The target was an N-acyltransferase from Pontimonas, possibly a single domain of it: MNLRWENKALEQCTPGEVLAFSKLRTDVFFLEQHITEEEIDRFDFDPQTRHIWCVEDDRVIGYVRVVHNDEPATEDLGVTTSIGRLVVDAHYRGAGIARGLMTRAIDHVDPSPVVLHAQTYIQDFYASLGFEPFGDVFDEAGIDHVRMIRPARQTPQ

The starting nanobody, numbered sequentially along its chain, was: QVQLQESGGGLVQAGGSLRLSCAASGRTSSIRIAGWFRQAPGKEREFVAAVFGSGGSTYNADSVKGRFTISRDNAKNTVSLQMNSLKPEDTAVYYCAAFGPAITATEPGEYWGQGTQVTVSS

Backbone model:
């Protein structure tokens, strides 16, 4: 595979790029997973949001975003940075695309802590990237989730 | 279940220091994250600091960065918050909290203490 990776704020994206990664998101979350909750939300319009995606043969095959929320929920331990909307085209799953997206998101946020809401069945994937689960299991879009956090990197004293 | 008991609150002058302690008892082996939160009158509870895993990684809210230090003693099942250079804005009830994954659908993934008052006078 000949993969190209992108990391852009909204203002750096072309309209075609925005449509392409949004189509992937809605194809998977709405059509495949049958989620009925808001997919395109206020954070997609936020200038601080980083849109990270993977292209193969001019086609977006994976996407993740990094969000900065100045008013984080207490349940997220006051962490202002989160990763969400991780999605990979069904034909490219198991090829390391999700890991490539996540490592680029993590590289963008390090050394700061970052949170995510994981579907409970995929916790081991995030754990392999240094995330730890915490708090109660909760329902989001009809699917069980757990909060996970990757702590700040500390420099030895 | 896990029980948390805070101690060390009190009255202190601005610029002073105070050390809060939180003792955990019960089924503490499931705790992955421990931390401190605070709530001033008329405000929502806010995050102060947390310590993660057995490795001791920490995270502080921006408002206390450089002034507060969280630490954990795994042998004593205690979590402490050293508060230096205290300001009147730090006046609040401070709550100890502990977090782990929910083990079963009927067990909580988070536990809270009753709180301890910290008052910083001008």
């Amino acid at each position: 595979m000949n993969l190209r990776w992108e990391n852009k704020a909204l203002e750096q994206c072309t309209p075609g790029e925005v449509l392409a990664f949004s189509k992937l998101r809605t194809d998977v979350f709405f059509l495949e997973q049958h989620i009925t909750e808001e997919e395109i939300d206020r954070f997609d319009f936020d200038p601080q949001t980083r849109h990270i995606w993977c292209v193969e043969d001019d086609r977006v095959i994976g996407y993740v975003r990094v969000v900065h929320n100045d008013e984080p929920a207490t349940e997220d331990l006051g962490v202002t940075t989160s990763i969400g909307r991780l999605v990979v085209d069904a034909h490219y799953r198991g090829a390391g695309i999700a890991r490539g997206l996540m490592t680029r998101a993590i590289d963008h946020v390090d050394p700061s802590p970052v949170v995510l809401h994981a579907q409970t069945y995929i916790q081991d994937f995030y754990a392999s990237l240094g995330f730890e689960p915490f708090g109660d299991v909760f329902d989001e879009a009809g699917i069980d989730h757990v909060r996970m956090i990757r702590p700040a990197r500390q420099t030895p004293q | 279940q896990v029980q948390l008991q805070e101690s060390g609150g009190g009255l202190v002058q601005a610029g002073g220091s105070l050390r809060l302690s939180c003792a955990a008892s019960g089924r503490t082996s499931s705790i992955r994250i421990a931390g401190w939160f605070r709530q001033a009158p008329g405000k929502e509870r806010e995050f102060v600091a947390a310590v993660f895993g057995s490795g001791g990684s920490t995270y502080n809210a921006d408002s206390v960065k450089g002034r507060f230090t969280i630490s954990r003693d795994n042998a004593k099942n205690t979590v402490s918050l050293q508060m230096n250079s205290l300001k009147p804005e730090d006046t609040a009830v401070y709550y100890c909290a502990a977090f782990g994954p929910a083990i079963t659908a009927t067990e909580p993934g988070e536990y809270w203490g009753q709180g301890t008052q910290v008052t910083v006078s001008s």

Nothing was measured in the laboratory; the structures and the effect of each mutation were all computational predictions.

The first variant, F52V/F99W, was expected to hurt binding relative to the starting design, which remained the reference. In CDR2, F52 had rested against the target's I149 and P151, while F99 in CDR3 had lain against the target's L77 and F134. Valine shortened one hydrophobic side chain and tryptophan enlarged the other, so a gap or a clash was plausible. The variant could not be placed reliably on the target, however, and neither mutation could be singled out.

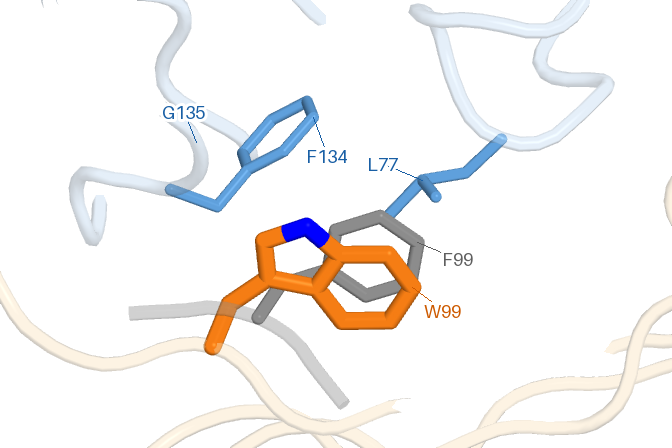
F99W beside target residues L77, F134 and G135, with the old side chain in gray, the new one in orange and the target's residues in blue. Throughout, dashed lines are the polar contacts of just the one model drawn; the text follows the consensus of the predictions, so the two can differ.

F52Y/F99Y/P101Y/G109F was expected to hurt as well, and was set aside. It added hydroxyl groups to the same two phenylalanines and put large rings at two further CDR3 positions, where P101 had met the target's P133 and the backbone of G109 had hydrogen bonded to the target's D136. Burying a hydroxyl without a partner is costly, and the new rings may have lacked room, but no dependable model of the complex emerged to distinguish these possibilities.

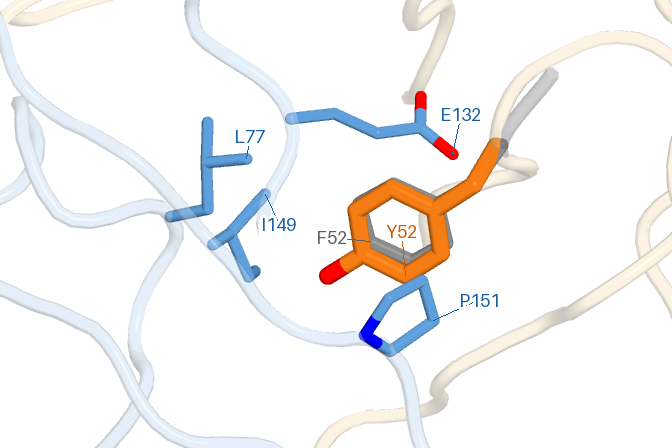
F52Y, laid onto the reference pose, with target residues L77, E132, I149 and P151.

With F52D/Y59S, both in CDR2, the changes were expected to hurt, and the reference stood. Y59 had hydrogen bonded to the backbone of the target's G78 and covered its V79 and P113. Serine was probably too short to do either, while aspartate brought a charge to the position facing the target's nonpolar I149 and P151. The binding mode became uncertain, which was consistent with CDR2 losing much of its hydrophobic surface.

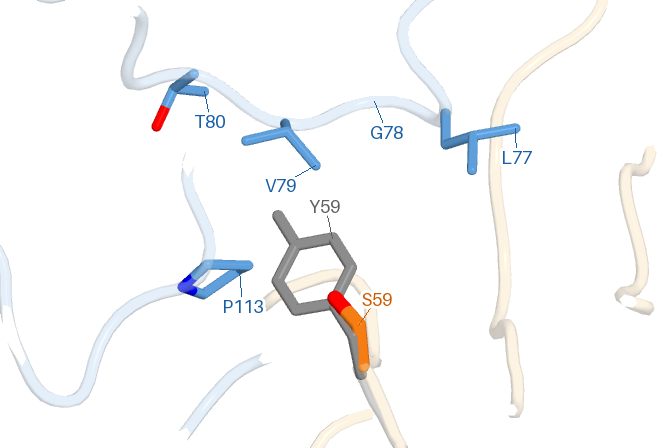
Y59S, superimposed on the reference pose, with target residues L77, G78, V79, T80 and P113.

The pair R32G/G109R was expected to hurt and was discarded. R32 in CDR1 had only grazed the target's E132 and P133. An arginine at 109 might in principle have paired with the target's acidic D136, but no convincing complex was obtained. Glycine can adopt backbone angles unfavorable to other residues, so its replacement may have disturbed the existing hydrogen bond, although the loss of R32 could also have contributed.

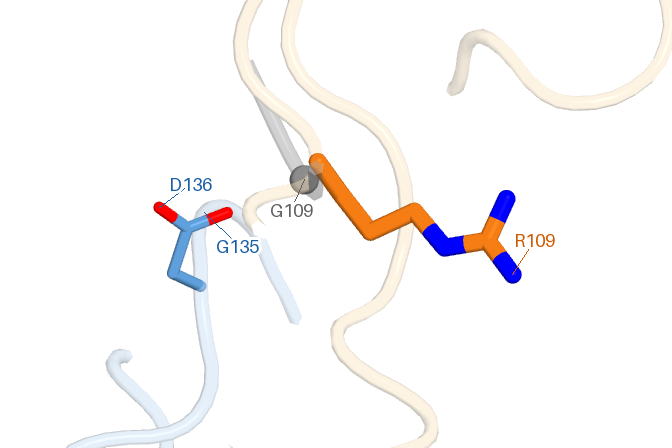
G109R, placed on the reference pose, near target residues G135 and D136.

On its own, I33K was expected to hurt, so isoleucine was retained. This CDR1 residue had packed against the ring of the target's F134. The lysine variant had no well-defined position on the target, and the likely reason was that a flexible, charged side chain, costly to remove from water, made a poor substitute for a compact hydrophobic one.

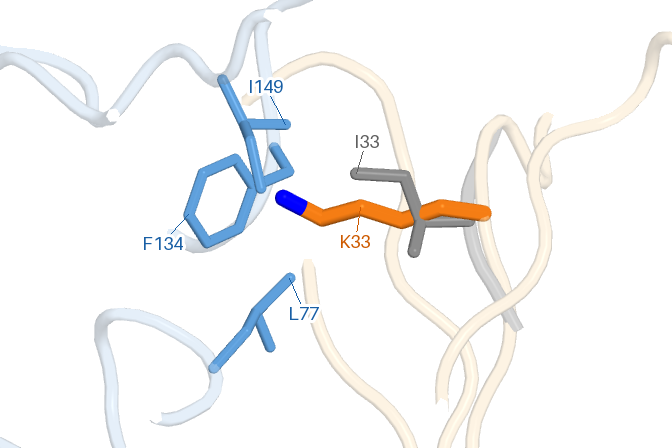
I33K, overlaid on the reference pose, with target residues L77, F134 and I149.

Two prolines in CDR3, G100P/G109P, were expected to hurt and were not kept. G100 had lain at the edge of contact with the target's F134 and G135, and G109 had bonded through its backbone to the target's D136. Proline restricts the main chain and has no amide hydrogen to donate, either of which could have spoiled a loop approaching the target through its backbone. The resulting complex was too uncertain to show which position mattered.

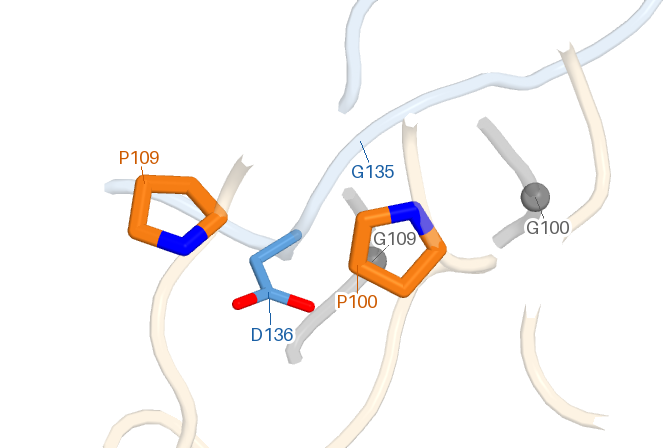
G100P and G109P with target residues G135 and D136.

G100T/A105R was expected to help binding, and this variant became the reference. Where G100 had made only glancing contact, T100 formed a main-chain hydrogen bond with the backbone of the target's G135, perhaps because threonine favors an extended conformation. A105 had made no stable contact, whereas R105 reached along the target's V137 and formed salt bridges with its strand residues D139 and D144. Arginine suited this site, offering a long stalk for the valine and a positive tip for the carboxylates. Both mutations added interactions, so the gain could not be assigned to just one.

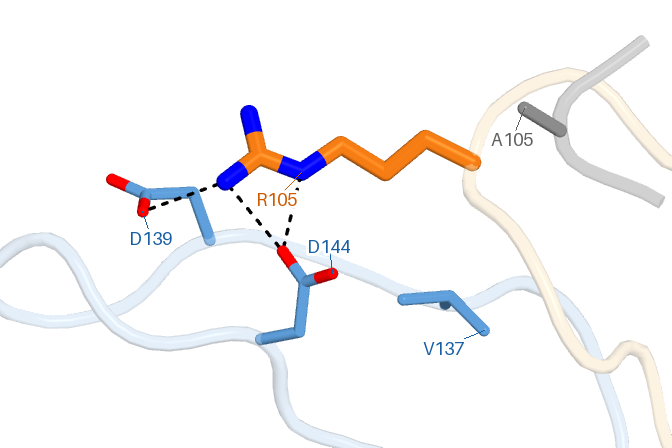
A105R with target residues V137, D139 and D144.

Made on this new reference, I33Y/T100N/T104V/E107Y was expected to hurt greatly and was dropped. I33 had been nestled against the target's L77 and F134, and T100 had supplied the backbone bond to the target's G135. T104 and E107 had merely brushed the target's V137 and D136, respectively. Tyrosine may have crowded the hydrophobic patch, or asparagine may have changed the path of CDR3, but without a reliable structure both remained conjectures.

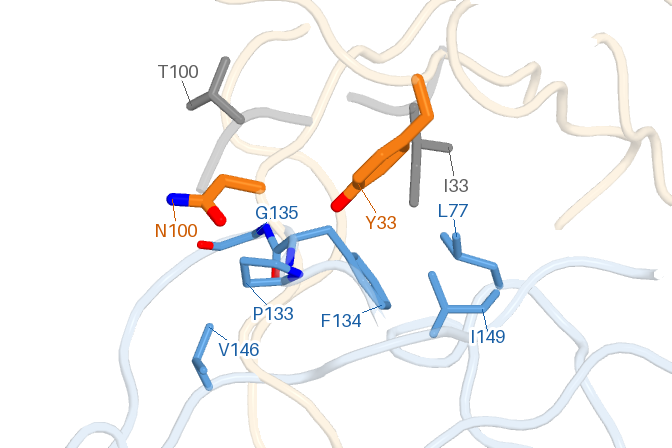
I33Y and T100N, laid onto the reference pose, with target residues L77, P133, F134, G135, V146 and I149.

The single mutation F99V was expected to hurt severely, and phenylalanine stayed. Its ring had spanned the target's L77 and F134, which lie in separate loops, and with valine the nanobody no longer docked convincingly. Since valine is also hydrophobic, the result suggested that this position needed the reach and flat surface of the ring in addition to its nonpolar character.

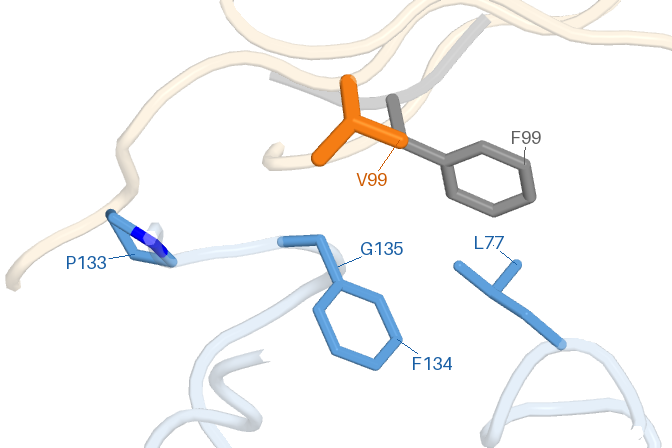
F99V with target residues L77, P133, F134 and G135.

P101A was expected to help substantially, and it was carried into the reference. Alanine packed against the target's P133 just as proline had, so the contacts did not explain the improvement. One possibility was that removing the proline ring let the CDR3 backbone settle more comfortably along the target's P133 to D136 segment.

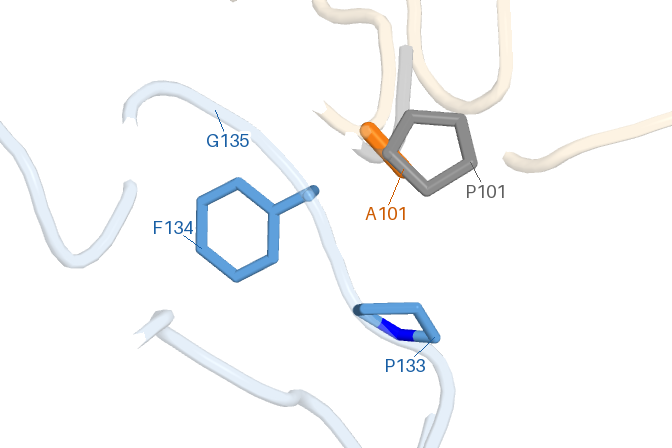
P101A with target residues P133, F134 and G135.

Next came G109L, which was expected to hurt markedly and left the reference unchanged. The glycine backbone had hydrogen bonded to the target's D136, and the leucine variant gave no trustworthy arrangement of the two proteins. Because this mutation was made alone, it implicated position 109 directly, suggesting that the loop needed either the flexibility of glycine or the space left by its lack of a side chain.

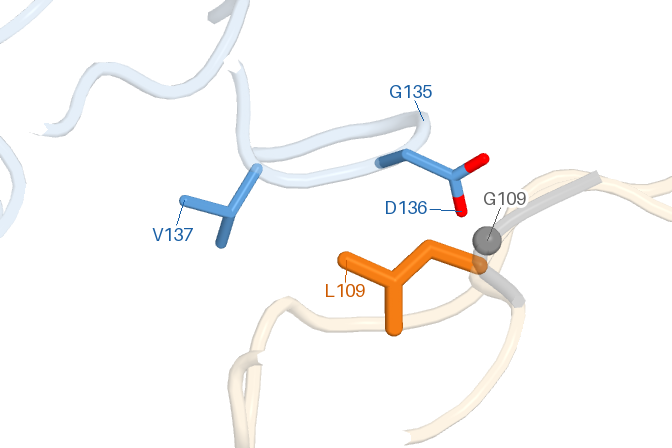
G109L with target residues G135, D136 and V137.

The combination S57I/Y59M/I103R/E110T was expected to help, and all four mutations passed into the reference. In CDR2, S57 had only skimmed the target's P151 and A152, whereas I57 packed against P151. M59 gave up the tyrosine's hydrogen bond to the target's G78 and its packing on G78 and V79, but kept the target's P113 and gained its I149. In CDR3, R103 remained as peripheral to the target's V137 as isoleucine had been. E110 had held a negative charge near the target's D136; T110 removed that charge and hydrogen bonded to D136, with its backbone also taking part. Relief of repulsion and better nonpolar packing were both reasonable explanations, though no mutation was isolated.

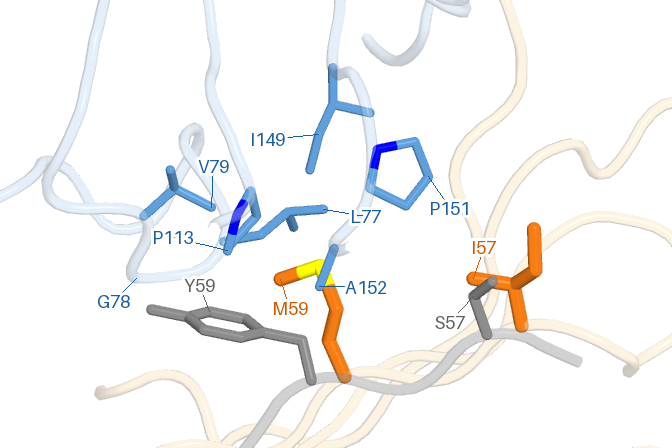
Y59M and S57I with target residues L77, G78, V79, P113, I149, P151 and A152.

S30R/R32K/F99V/P108K was expected to hurt considerably and was not adopted. In CDR1, position 30 still made no lasting contact, and K32 stayed on the fringe of the target's E132 and P133. In CDR3, K108 remained marginal to the target's D136, so the added positive charges found no salt bridge. V99 kept contact with the target's F134 but lost its L77, and the binder's T110 lost a hydrogen bond to D136. Given its earlier effect alone, F99V was the likeliest cause, although the other mutations may have added to it.

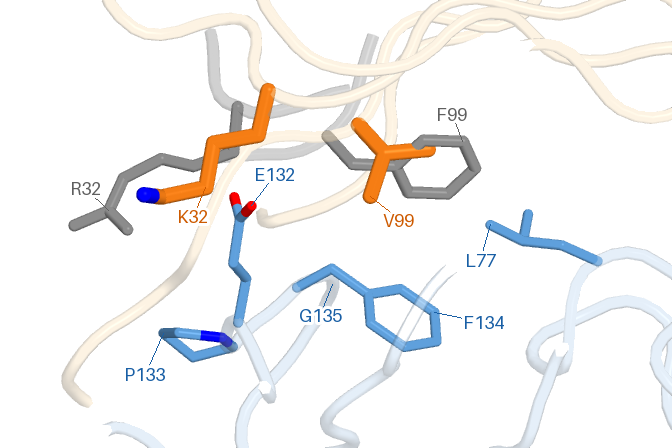
F99V and R32K with target residues L77, E132, P133, F134 and G135.

G109L, now made in the updated reference, was again expected to hurt badly, and glycine was kept. This time the modelled complex suggested a reason. Leucine packed against the target's G135 and D136 in place of the glycine's backbone hydrogen bond. Meanwhile the binder's A102 lost both its main-chain bond to G135 and its packing on D136, and framework residue F47 lost contact with the target's G78. The new side chain appeared to win its own contacts by displacing more valuable ones.

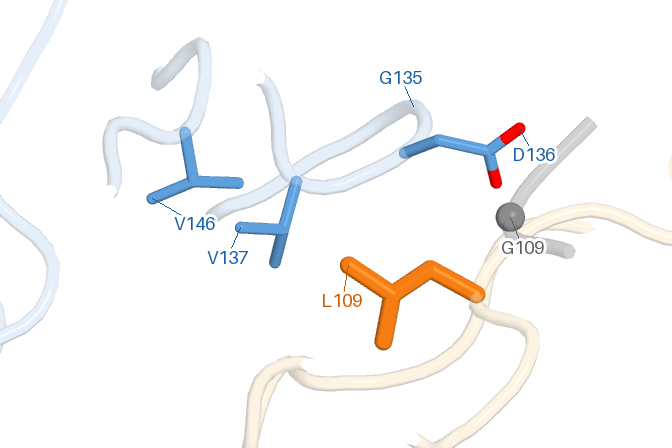
G109L with target residues G135, D136, V137 and V146.

Four CDR3 mutations, F99L/A102I/T104P/G109S, were together expected to hurt heavily, and the reference held. They removed the ring that met the target's L77 and F134, enlarged the alanine lying against its G135 and D136, stiffened the loop near its V137 and replaced the glycine bonded to D136. No credible binding mode remained. The outcome agreed with the sensitivity already seen at 99 and 109, but did not establish whether leucine or serine alone would have been tolerated there.

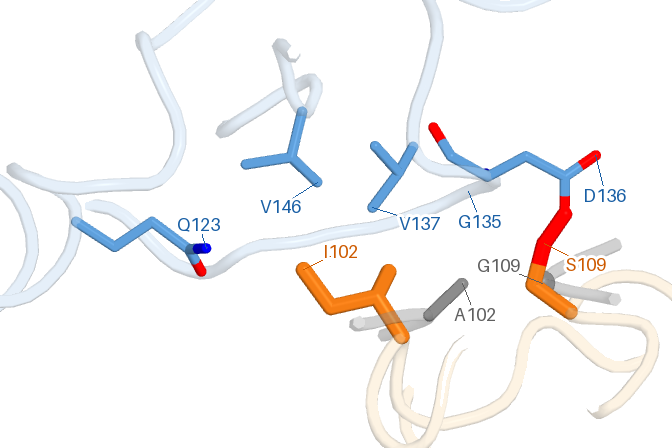
A102I and G109S with target residues Q123, G135, D136, V137 and V146.

F52L was expected to make little difference to binding, and the reference kept its phenylalanine. Leucine preserved the packing against the target's I149 and P151, although the binder's M59 lost touch with the target's P113. Position 52 therefore seemed not to require an aromatic ring, provided that a sizeable hydrophobic side chain filled the space.

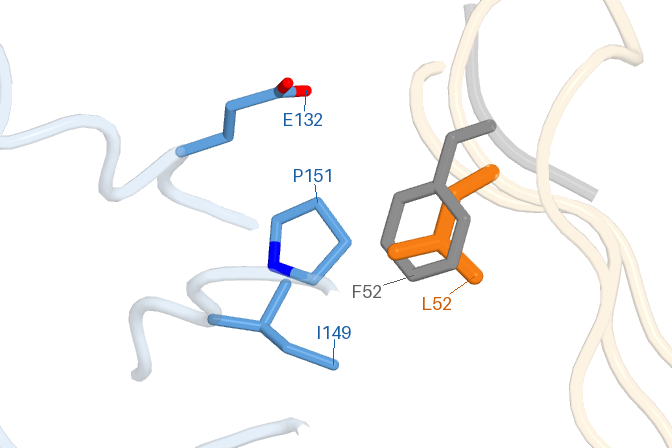
F52L with target residues E132, I149 and P151.

The best design overall carried S57I/Y59M/G100T/P101A/I103R/A105R/E110T, had a confidently modelled interface and was predicted to bind far better than the starting nanobody: QVQLQESGGGLVQAGGSLRLSCAASGRTSSIRIAGWFRQAPGKEREFVAAVFGSGGITMNADSVKGRFTISRDNAKNTVSLQMNSLKPEDTAVYYCAAFTAARTRTEPGTYWGQGTQVTVSS

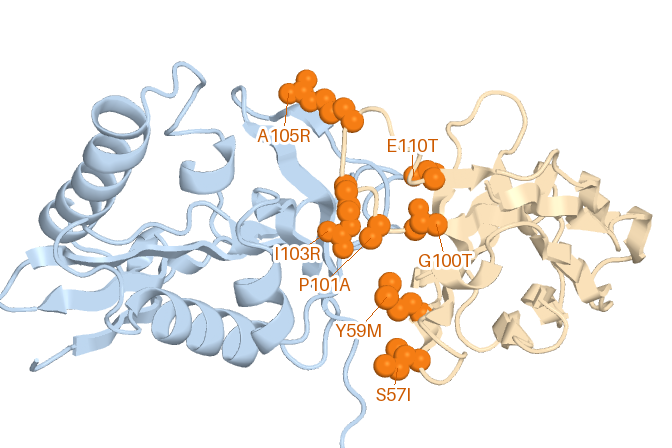
The whole final complex, with the target in pale blue, the binder in pale orange and the side chains that differ from the start as orange spheres.

Taken together, the predictions favored a binder that covered the target's nonpolar patches and ran CDR3 closely along its P133 to D136 loop. The target's L77 and F134 were best met by isoleucine at 33 and phenylalanine at 99, with framework residues F37, R45 and F47 holding the adjoining T74 to G78 stretch. The target's P113, I149 and P151 suited hydrophobic CDR2 side chains: phenylalanine or leucine at 52, isoleucine at 57 and methionine at 59. In CDR3, the favored arrangement had T100 and A102 bonding to the backbone of the target's G135, alanine at 101, and G109 and T110 bonding to the target's D136, while arginine at 105 paired with its D139 and D144.

The clearest things to avoid, each predicted to hurt on its own, were lysine at 33, valine at 99 and leucine at 109; indeed, every variant that replaced F99 or G109 fared worse. Proline at 101 was also strongly disfavored relative to alanine. On weaker evidence, from combined mutations, the predictions also argued against small or charged residues on the hydrophobic face of CDR2, new prolines in CDR3 and an acidic side chain beside the target's D136.